Student: The target is a helix-turn-helix protein from Propionispira, possibly one domain of it: MLFFIWEGDILDILNTRFKNIREKLHLSQKDLGNELGLSNSGISNIEKGIRSVTDKHIKLLSAVFNVNETWLRTGIGEMFIEPDDSAIEQLAKTYNLDKFDQQLLLTYLELPKSDRAILKKYILNLSAKISAPTSSTD

The starting binder is a nanobody: QVQLQESGGGLVQPGGSLRLSCAASGSSISGNYIGWYRQAPGKQREPVAISLTVDVLLYAEPVKGRFTISRDNAQNKVYLQMNSLKPEDTAVYYCWLMLLKTAESSWGQGTQVTVSS

Modelled complex:
């Protein structure tokens, strides 16, 4: 009975971890393929183990979905890395920012670019009106 | 425990518009993934629109150009503006939050959207 294959090792291989990402995101193979530039059949073949997960696939998953490359390659660590909360914490240490300061920065940075542009325009307009010349008299 | 409360569903004629809202509690949506999935009768639940960040937005192909997702991290809410609605958009729409730290998903109870003449 030496031809029996132990299924436990299959559950912890790279192609299985690739599939687990899609399942955690609740995406179809077609939806994930659209984000990675792969056909539905391309994703299916990777998940079945017929096609290898490439370095390009790993880099795209990391860039688009915050996938932890070390976890994907090795199984060590967490599936996802947290986005830039550590960047705000580093700024806080460098400039002695309190919690209000940190939330103010986060709130501003999380605005859509269009809304940030509107806010900047408003602030510049207000500043110009407050600083409007008294030079005609002074 | 994360709780998600959807609102804004209803009955609308083809070509009409609806705006869905979801209020999150028990966790911040900031730094996490939040979005909308839908399930039509007899079909699997499918993604509609996902906000990875305020500026990085993913849309399912059938809804591109018609639906717009946005989030308000300060109020802990996500929105789905649905324009040019079609009968095939009829489904229960679920708010979804995934905590990146744990990879745990939370789901709302769903809100019905019906597009019919």
């Amino acid at each position: 009975m030496l031809f029996f294959i132990w299924e436990g090792d299959i559950l912890d291989i790279l192609n299985t971890r690739f599939k687990n990402i899609r399942e955690k995101l609740h995406l179809s193979q077609k939806d994930l393929g659209n984000e990675l530039g792969l056909s539905n059949s391309g994703i299916s073949n990777i998940e079945k183990g017929i096609r290898s997960v490439t370095d390009k696939h790993i880099k795209l998953l990391s860039a688009v979905f915050n996938v932890n490359e070390t976890w994907l390659r090795t199984g060590i660590g967490e599936m996802f890395i947290e986005p830039d909360d550590s960047a705000i914490e580093q700024l806080a240490k460098t400039y002695n920012l309190d919690k209000f300061d940190q939330q103010l920065l986060l709130t501003y940075l999380e605005l859509p670019k269009s809304d940030r542009a509107i806010l900047k325009k408003y602030i510049l307009n207000l500043s110009a009106k407050i600083s409007a010349p008294t030079s005609s008299t002074d | 425990q994360v709780q998600l409360q959807e609102s804004g569903g209803g009955l609308v004629q083809p070509g009409g518009s609806l705006r869905l809202s979801c209020a999150a509690s028990g966790s911040s949506i900031s730094g996490n993934y939040i979005g909308w999935y839908r399930q039509a009768p007899g079909k699997q639940r499918e993604p509609v629109a996902i906000s990875l960040t305020v500026d990085v937005l993913l849309y399912a192909e059938p809804v591109k150009g018609r639906f717009t997702i946005s989030r308000d991290n300060a109020q802990n809410k996500v929105y789905l503006q649905m324009n040019s609605l079609k009968p095939e958009d009829t489904a229960v729409y679920y708010c979804w939050l995934m905590l990146l730290k744990t990879a745990e998903s939370s789901w709302g109870q769903g809100t019905q959207v019906t597009v019919s003449s």

Where is the site?

Tutor: The target's helices offer hydrophobic Leu25, Val64 and Phe65 alongside charged Lys24, Asp31 and Glu35. Its loops add His26, Leu27, Asn66 and the stretch from Glu78 to Pro83. Numbering runs sequentially along each chain, without an antibody scheme. Every structure and effect on binding here is computed, not measured.

Student: The starting binder is our template, the best design so far, but it has no reliable pose to read contacts from. Tighter or looser binding after p.Ser30Pro in CDR1 with p.Leu100Lys and p.Ser105Tyr in CDR3?

Tutor: Looser, by prediction, so the template stays. This mutant also lacks a reliable pose, leaving no contacts to explain why.

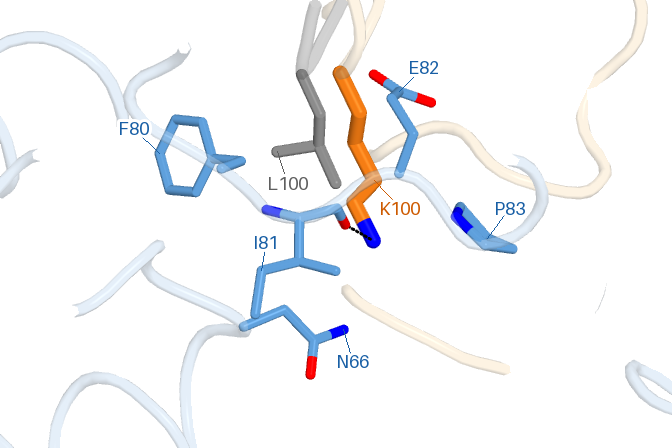
Binder replacement p.Leu100Lys, with the old side chain gray, the new one orange, and target residues including Phe80, Ile81 and Glu82 blue. In every panel, a dashed line is a polar contact in that particular model; the description keeps to bonds found in a majority of the models.

Student: Still without known contacts, would you expect p.Gly31Asn in CDR1 with p.Trp96Ser and p.Ser105Gly in CDR3 to destabilise the complex?

Tutor: Yes, it is predicted to be less stable, and they are dropped. Losing a large aromatic may remove useful surface, but the pose remains too uncertain to tell.

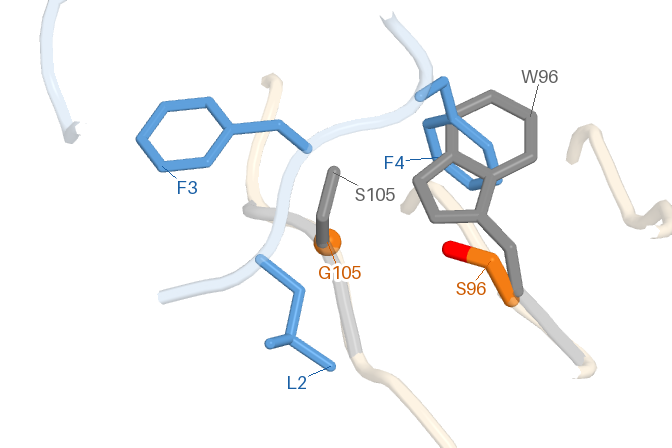
Replacements p.Trp96Ser and p.Ser105Gly with target Leu2, Phe3 and Phe4, the old binder laid onto the new pose.

Student: Consider p.Leu58Tyr in CDR2 and p.Leu99Asn in CDR3, neither leucine having a known partner. Do they raise, lower, or preserve binding?

Tutor: They roughly preserve predicted binding, so the template stands. Tyr58 does settle against target Leu27 and Glu35, while Asn99 finds no lasting partner.

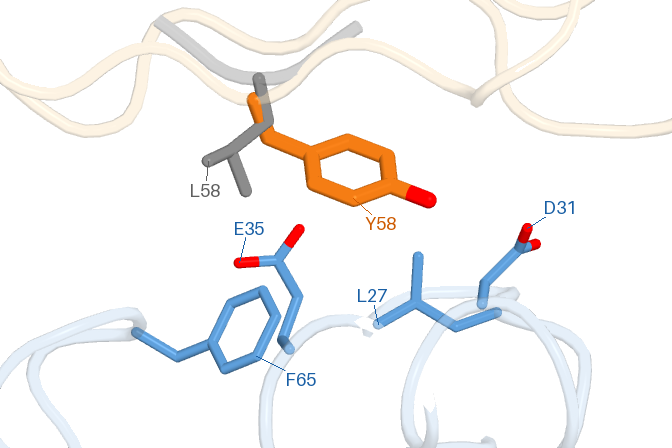
Replacement p.Leu58Tyr with target Leu27, Asp31, Glu35 and Phe65.

Student: From the same unplaced template, is binding diminished in the CDR2 mutant p.Ile50Met, p.Val56Thr, p.Leu58Tyr?

Tutor: No; predicted binding is greatly enhanced, and this becomes the template. Met50 lies against target Leu25 and Leu27, Thr56 grazes target Val64, and Tyr58 meets target Leu27, Glu35 and Phe65. A flexible methionine and a broad ring plausibly cover this hydrophobic patch together. Tyr58 brought no gain alongside Asn99, so credit belongs to the combination.

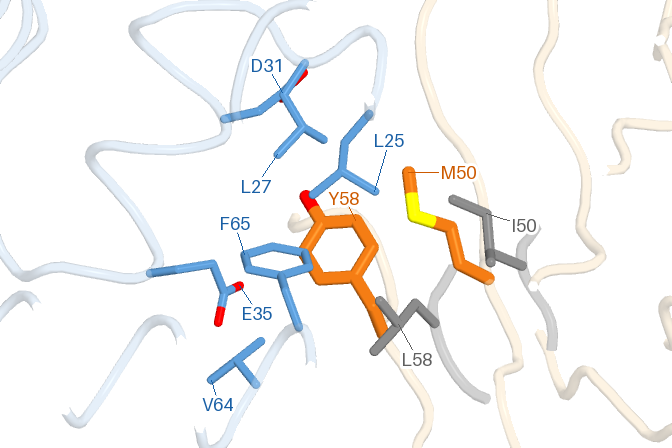
Replacements p.Leu58Tyr and p.Ile50Met with target Leu25, Leu27, Glu35 and Phe65.

Student: Now binder Tyr33 touches target Leu25, Phe65 and Phe80 and hydrogen-bonds to that Phe65's backbone. Binder Thr53 touches target Pro83, while Ser30 has no steady partner. Tighter or looser after p.Ser30Thr, p.Tyr33Gly and p.Thr53Ser?

Tutor: Far looser, as modelled, so we keep the template. No dependable pose remains. Glycine removes the ring and makes the backbone more flexible, a likely cause, though it isn't tested alone.

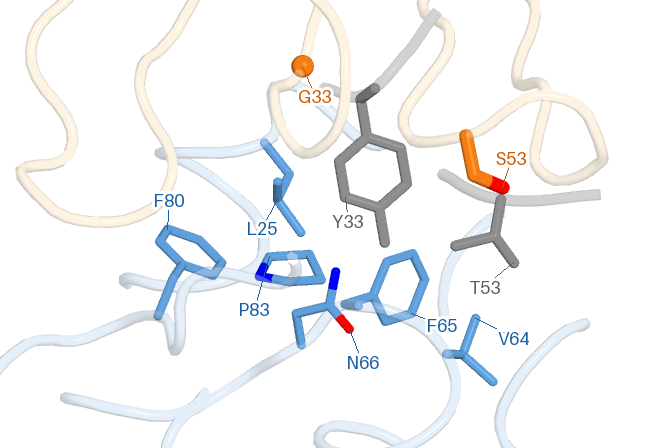
Replacements p.Tyr33Gly and p.Thr53Ser with target Leu25, Phe65, Phe80 and Pro83.

Student: Binder Ile34 in CDR1 makes no steady contact, and Ala103 in CDR3 touches target Lys24. Would you expect p.Ile34Val and p.Ala103Leu to destabilise the complex?

Tutor: No, the complex is predicted to be stabilised, and both enter the template. Leu103 keeps target Lys24 and reaches Met79 and Phe80, probably burying more hydrophobic surface than alanine could. Val34 stays out of contact, and binder Tyr33 stops packing against target Phe65.

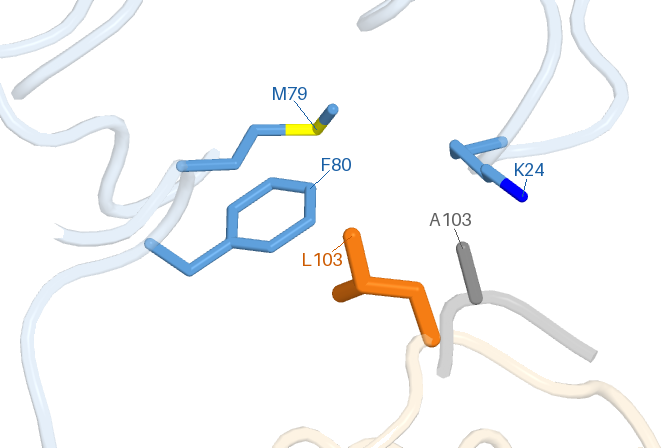
Replacement p.Ala103Leu with target Lys24, Met79 and Phe80.

Student: Binder Tyr33 now touches target Leu25 and Phe80, with hydrogen bonds to Asn66 and the Phe65 backbone. Tyr58 contacts target Leu27, Glu35 and Phe65, and Leu100 contacts target Phe80. Consider p.Tyr33Ile, p.Tyr58Leu and p.Leu100Ile. Is binding raised, lowered, or preserved?

Tutor: Sharply lowered in the prediction, so none is kept. Ile33 retains only target Phe80, Leu58 shifts to target Val64 and Phe65, and binder Lys64 loses its salt bridge to target Glu35. Ile100 adds target Glu82 and binder Trp96 gains target Leu25, apparently too little to offset the lost rings and polar bonds.

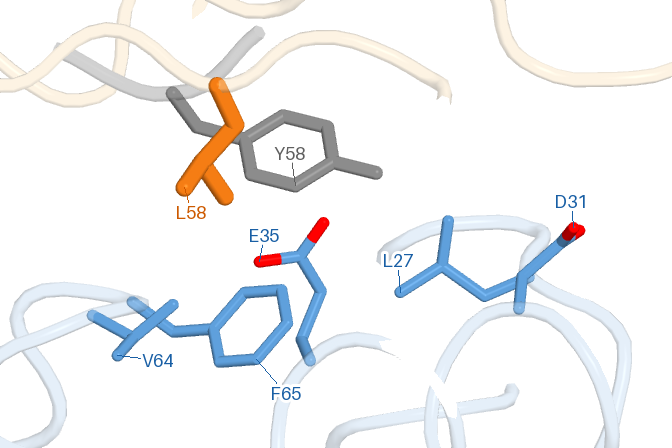
Replacement p.Tyr58Leu with target Leu27, Glu35, Val64 and Phe65.

Student: With both tyrosines back on their partners and binder Gly31 grazing target Pro83, is binding diminished by p.Gly31Lys, p.Tyr33Trp and p.Tyr58Leu?

Tutor: Yes, predicted binding is greatly diminished, and the template stays. The mutant cannot be placed reliably. Tryptophan may be too bulky at 33, but losing Tyr58 again could matter as much.

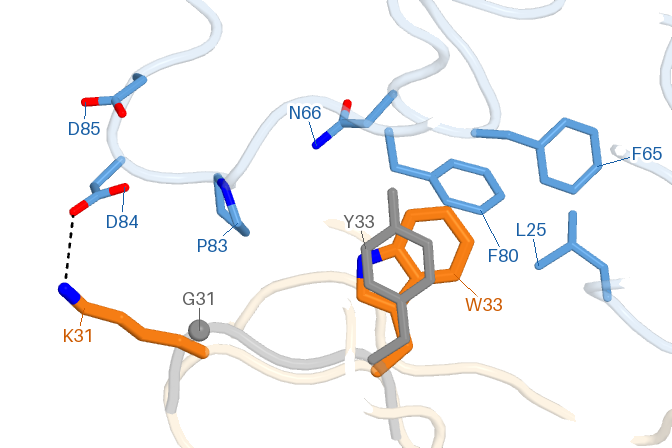
Replacements p.Tyr33Trp and p.Gly31Lys with target Leu25, Phe65, Asn66, Phe80 and Pro83.

Student: Beside Tyr58 and its patch, binder Tyr59 brushes target Glu35. Leu103 covers target Lys24, Met79 and Phe80. Tighter or looser after p.Tyr58Phe, p.Tyr59Phe and p.Leu103Asp?

Tutor: Much looser, by prediction, so they are discarded. Both phenylalanines keep the tyrosines' contacts, but Asp103 holds only target Lys24; a short, charged side chain probably suits the hydrophobic neighbours poorly. Binder Ser105 gains target His26, while binder Asp55 approaches target Asp84, a possible repulsion.

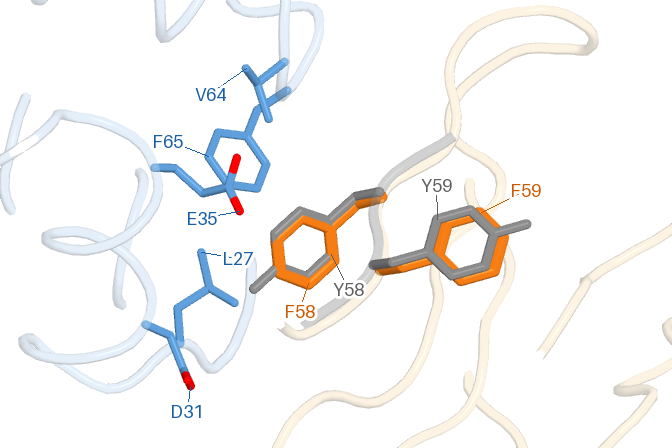
Replacements p.Tyr58Phe and p.Tyr59Phe with target Leu27, Glu35 and Phe65.

Student: Tyr58 and Leu103 start from those same contacts, and binder Asn32 in CDR1 has no steady one. Would you expect p.Asn32Tyr, p.Tyr58Phe and p.Leu103Tyr to destabilise the complex?

Tutor: Yes, strong destabilisation is predicted, and the template holds. Tyr32 finds no partner and Phe58 loses target Leu27. Yet Tyr103 keeps leucine's contacts and hydrogen-bonds to target Glu78 and the Met79 backbone, while binder Leu100 gains target Glu82. The contacts don't readily explain so large a drop.

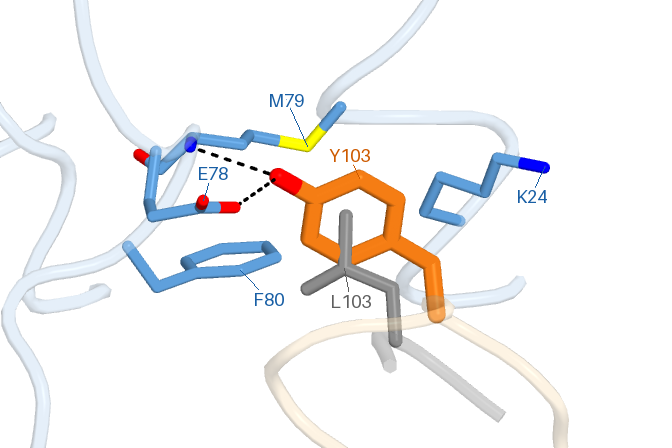
Replacement p.Leu103Tyr with target Lys24, Glu78, Met79 and Phe80.

Student: Binder Tyr33 still touches target Leu25 and Phe80 and bonds to Asn66 and the Phe65 backbone. Binder Thr53 and Leu99 currently lack steady partners. Is binding diminished in the p.Tyr33His, p.Thr53Ser, p.Leu99Asn mutant?

Tutor: No; it is predicted to be enhanced, giving a new template. His33 keeps only target Phe80 and Asn99 remains unengaged, but Ser53 hydrogen-bonds to the backbone of target Ile81. Binder Val54 now rests on target Asn66 and Ile81, and Thr56 hydrogen-bonds to that Asn66. Smaller side chains at 33 and 53 may let CDR2 settle closer.

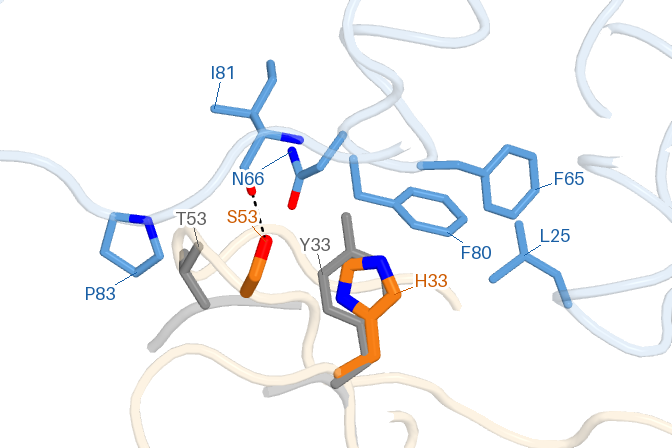
Replacements p.Tyr33His and p.Thr53Ser with target Asn66, Phe80 and Ile81.

Student: In CDR3, Met98 and Leu103 share target Lys24 and Phe80, the leucine also reaching Met79. Consider p.Met98Glu with p.Leu103Phe. Does the pair raise, lower, or preserve binding?

Tutor: It lowers predicted binding steeply and is set aside. No trustworthy pose survives. Burying glutamate against target Phe80 could cost more than the nearby lysine repays, and a rigid ring at 103 may fit poorly.

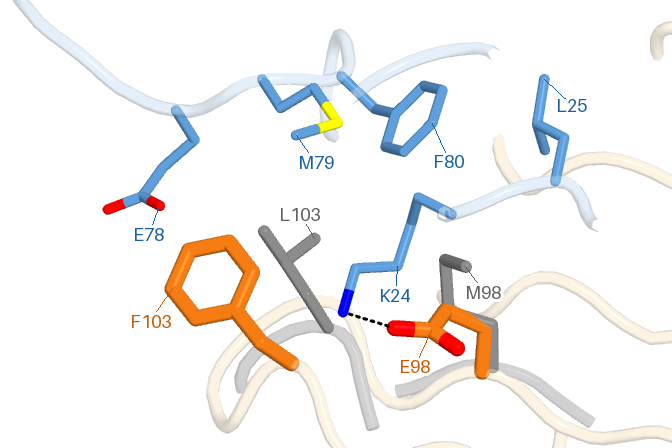
Replacements p.Leu103Phe and p.Met98Glu with target Lys24, Met79 and Phe80.

Student: Gly31 skims target Pro83, and Tyr58 still spans target Leu27, Glu35 and Phe65. Tighter or looser after p.Gly31Ser and p.Tyr58Gln?

Tutor: Far looser, as computed; the template is unchanged. Ser31 skims the same proline, but Gln58 leaves the patch to touch target Val64 and hydrogen-bond to its backbone. Binder Val54 loses target Ile81. Those losses seem to outweigh Ser53 gaining target Pro83 and binder Glu61 moving away from like-charged target Glu35.

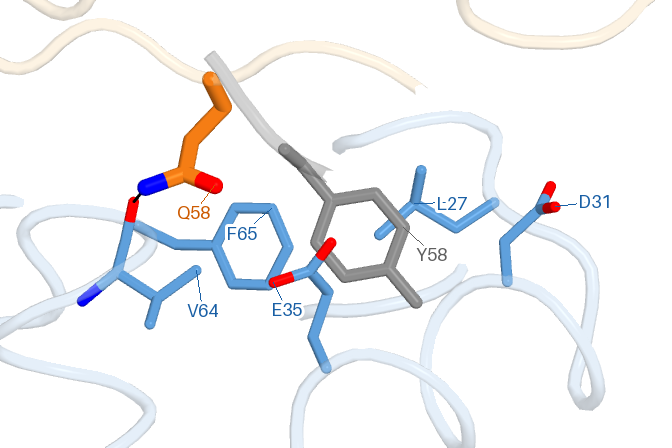
Replacement p.Tyr58Gln with target Leu27, Glu35, Val64 and Phe65.

Student: In CDR2, Met50 touches target Leu25, and Leu52 touches target Phe65 and Asn66. With Gly31 as before, is binding diminished by p.Gly31Arg, p.Met50Asp and p.Leu52Glu?

Tutor: Yes, severely in the prediction, so none carries forward. The pose becomes uncertain. Carboxylates facing that hydrophobic surface would probably shed water without gaining a compensating partner.

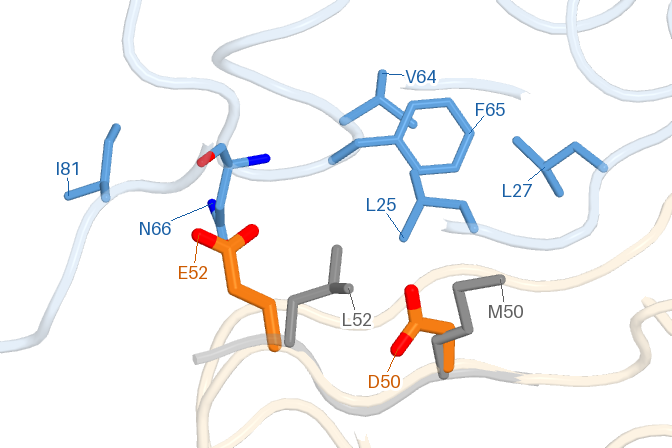
Replacements p.Leu52Glu and p.Met50Asp, laid onto the template's pose, with target Leu25, Leu27, Phe65 and Asn66.

Student: Thr56 hydrogen-bonds to target Asn66, and Tyr58 sits on its usual patch. Would you expect p.Thr56Val and p.Tyr58Leu, both starting residues, to destabilise the complex?

Tutor: Yes, the modelled complex is far less stable, and we retain the template. There is no reliable pose. Valine resembles threonine in shape but cannot make that bond, and leucine likely covers the patch less well than tyrosine.

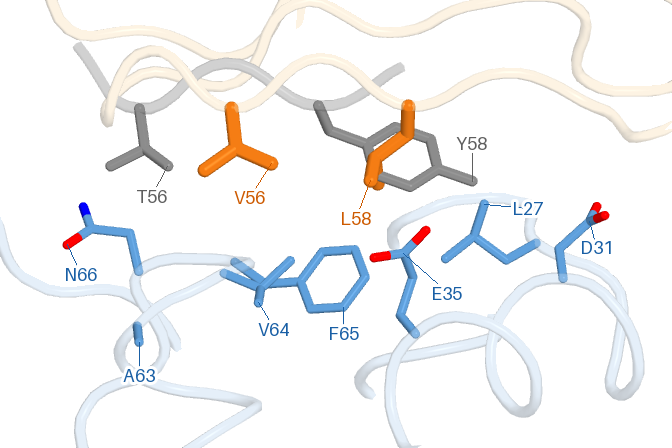
Replacements p.Tyr58Leu and p.Thr56Val with target Leu27, Glu35, Phe65 and Asn66.

Student: In CDR3, Lys101 forms a salt bridge with target Glu82, while Leu103 covers target Lys24, Met79 and Phe80. Consider p.Lys101Ser and p.Leu103Ala. Is binding raised, lowered, or preserved?

Tutor: Greatly lowered, by prediction, so both are dropped. Ser101 only brushes target Glu78 and Glu82, Ala103 reaches just target Lys24, and binder Val54 loses target Ile81. Giving up the charge pair and the hydrophobic reach together probably explains it.

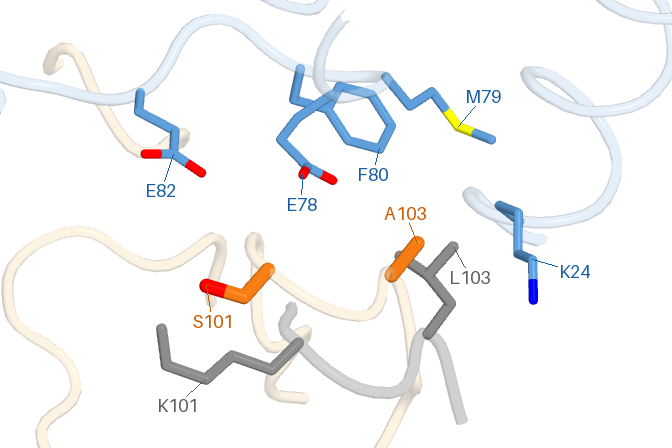
Replacements p.Leu103Ala and p.Lys101Ser with target Lys24, Met79, Phe80 and Glu82.

Student: Leu52 rests on target Phe65 and Asn66, with Tyr58 and Leu103 placed as before. Tighter or looser after p.Leu52Ile, p.Tyr58Phe and p.Leu103Phe?

Tutor: Much looser is the prediction, and the template stays. No dependable pose emerges. All the new side chains are hydrophobic, so shape or the tyrosine hydroxyl may matter, but their effects can't be separated.

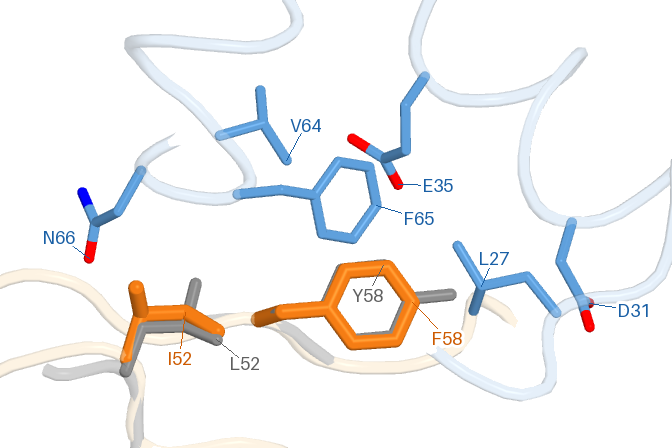
Replacements p.Tyr58Phe and p.Leu52Ile, laid onto the template's pose, with target Leu27, Glu35, Phe65 and Asn66.

Student: Which design comes out best overall?

Tutor: The template carrying p.Tyr33His, p.Ile34Val, p.Ile50Met, p.Thr53Ser, p.Val56Thr, p.Leu58Tyr, p.Leu99Asn and p.Ala103Leu. Its interface is modelled with confidence, and it is predicted to bind far better than the start: QVQLQESGGGLVQPGGSLRLSCAASGSSISGNHVGWYRQAPGKQREPVAMSLSVDTLYYAEPVKGRFTISRDNAQNKVYLQMNSLKPEDTAVYYCWLMNLKTLESSWGQGTQVTVSS

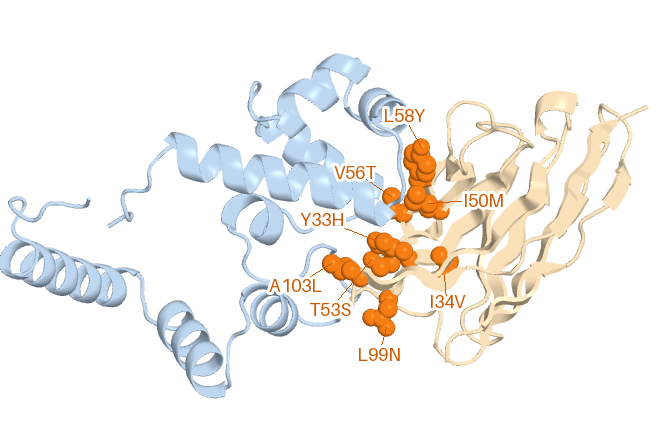
The whole final complex, target pale blue and binder pale orange, with side chains that differ from the start as orange spheres.

Student: So what does this target want from a binder?

Tutor: The predictions favor well-fitted hydrophobic cover, edged with polar bonds. In CDR2, that means Met50 on target Leu25, Leu52 on target Phe65, and Tyr58 across target Leu27, Glu35 and Phe65. Small hydroxyl side chains at 53 and 56 bond to the target's Ile81 backbone and Asn66, respectively.

Around target Phe80, they favor compact His33 with nonpolar Met98, Leu100 and Leu103. Binder Lys101 and Lys64 pair with target Glu82 and Glu35, while binder Tyr37, Trp96, Ser105 and Trp107 gather around target His26.

They disfavor mutants that put acids at 50, 52, 98 or 103, exchange Leu103 for alanine or an aromatic, or give up Tyr58, even for phenylalanine. Since the replacements always come in groups, each preference at a single position remains an inference.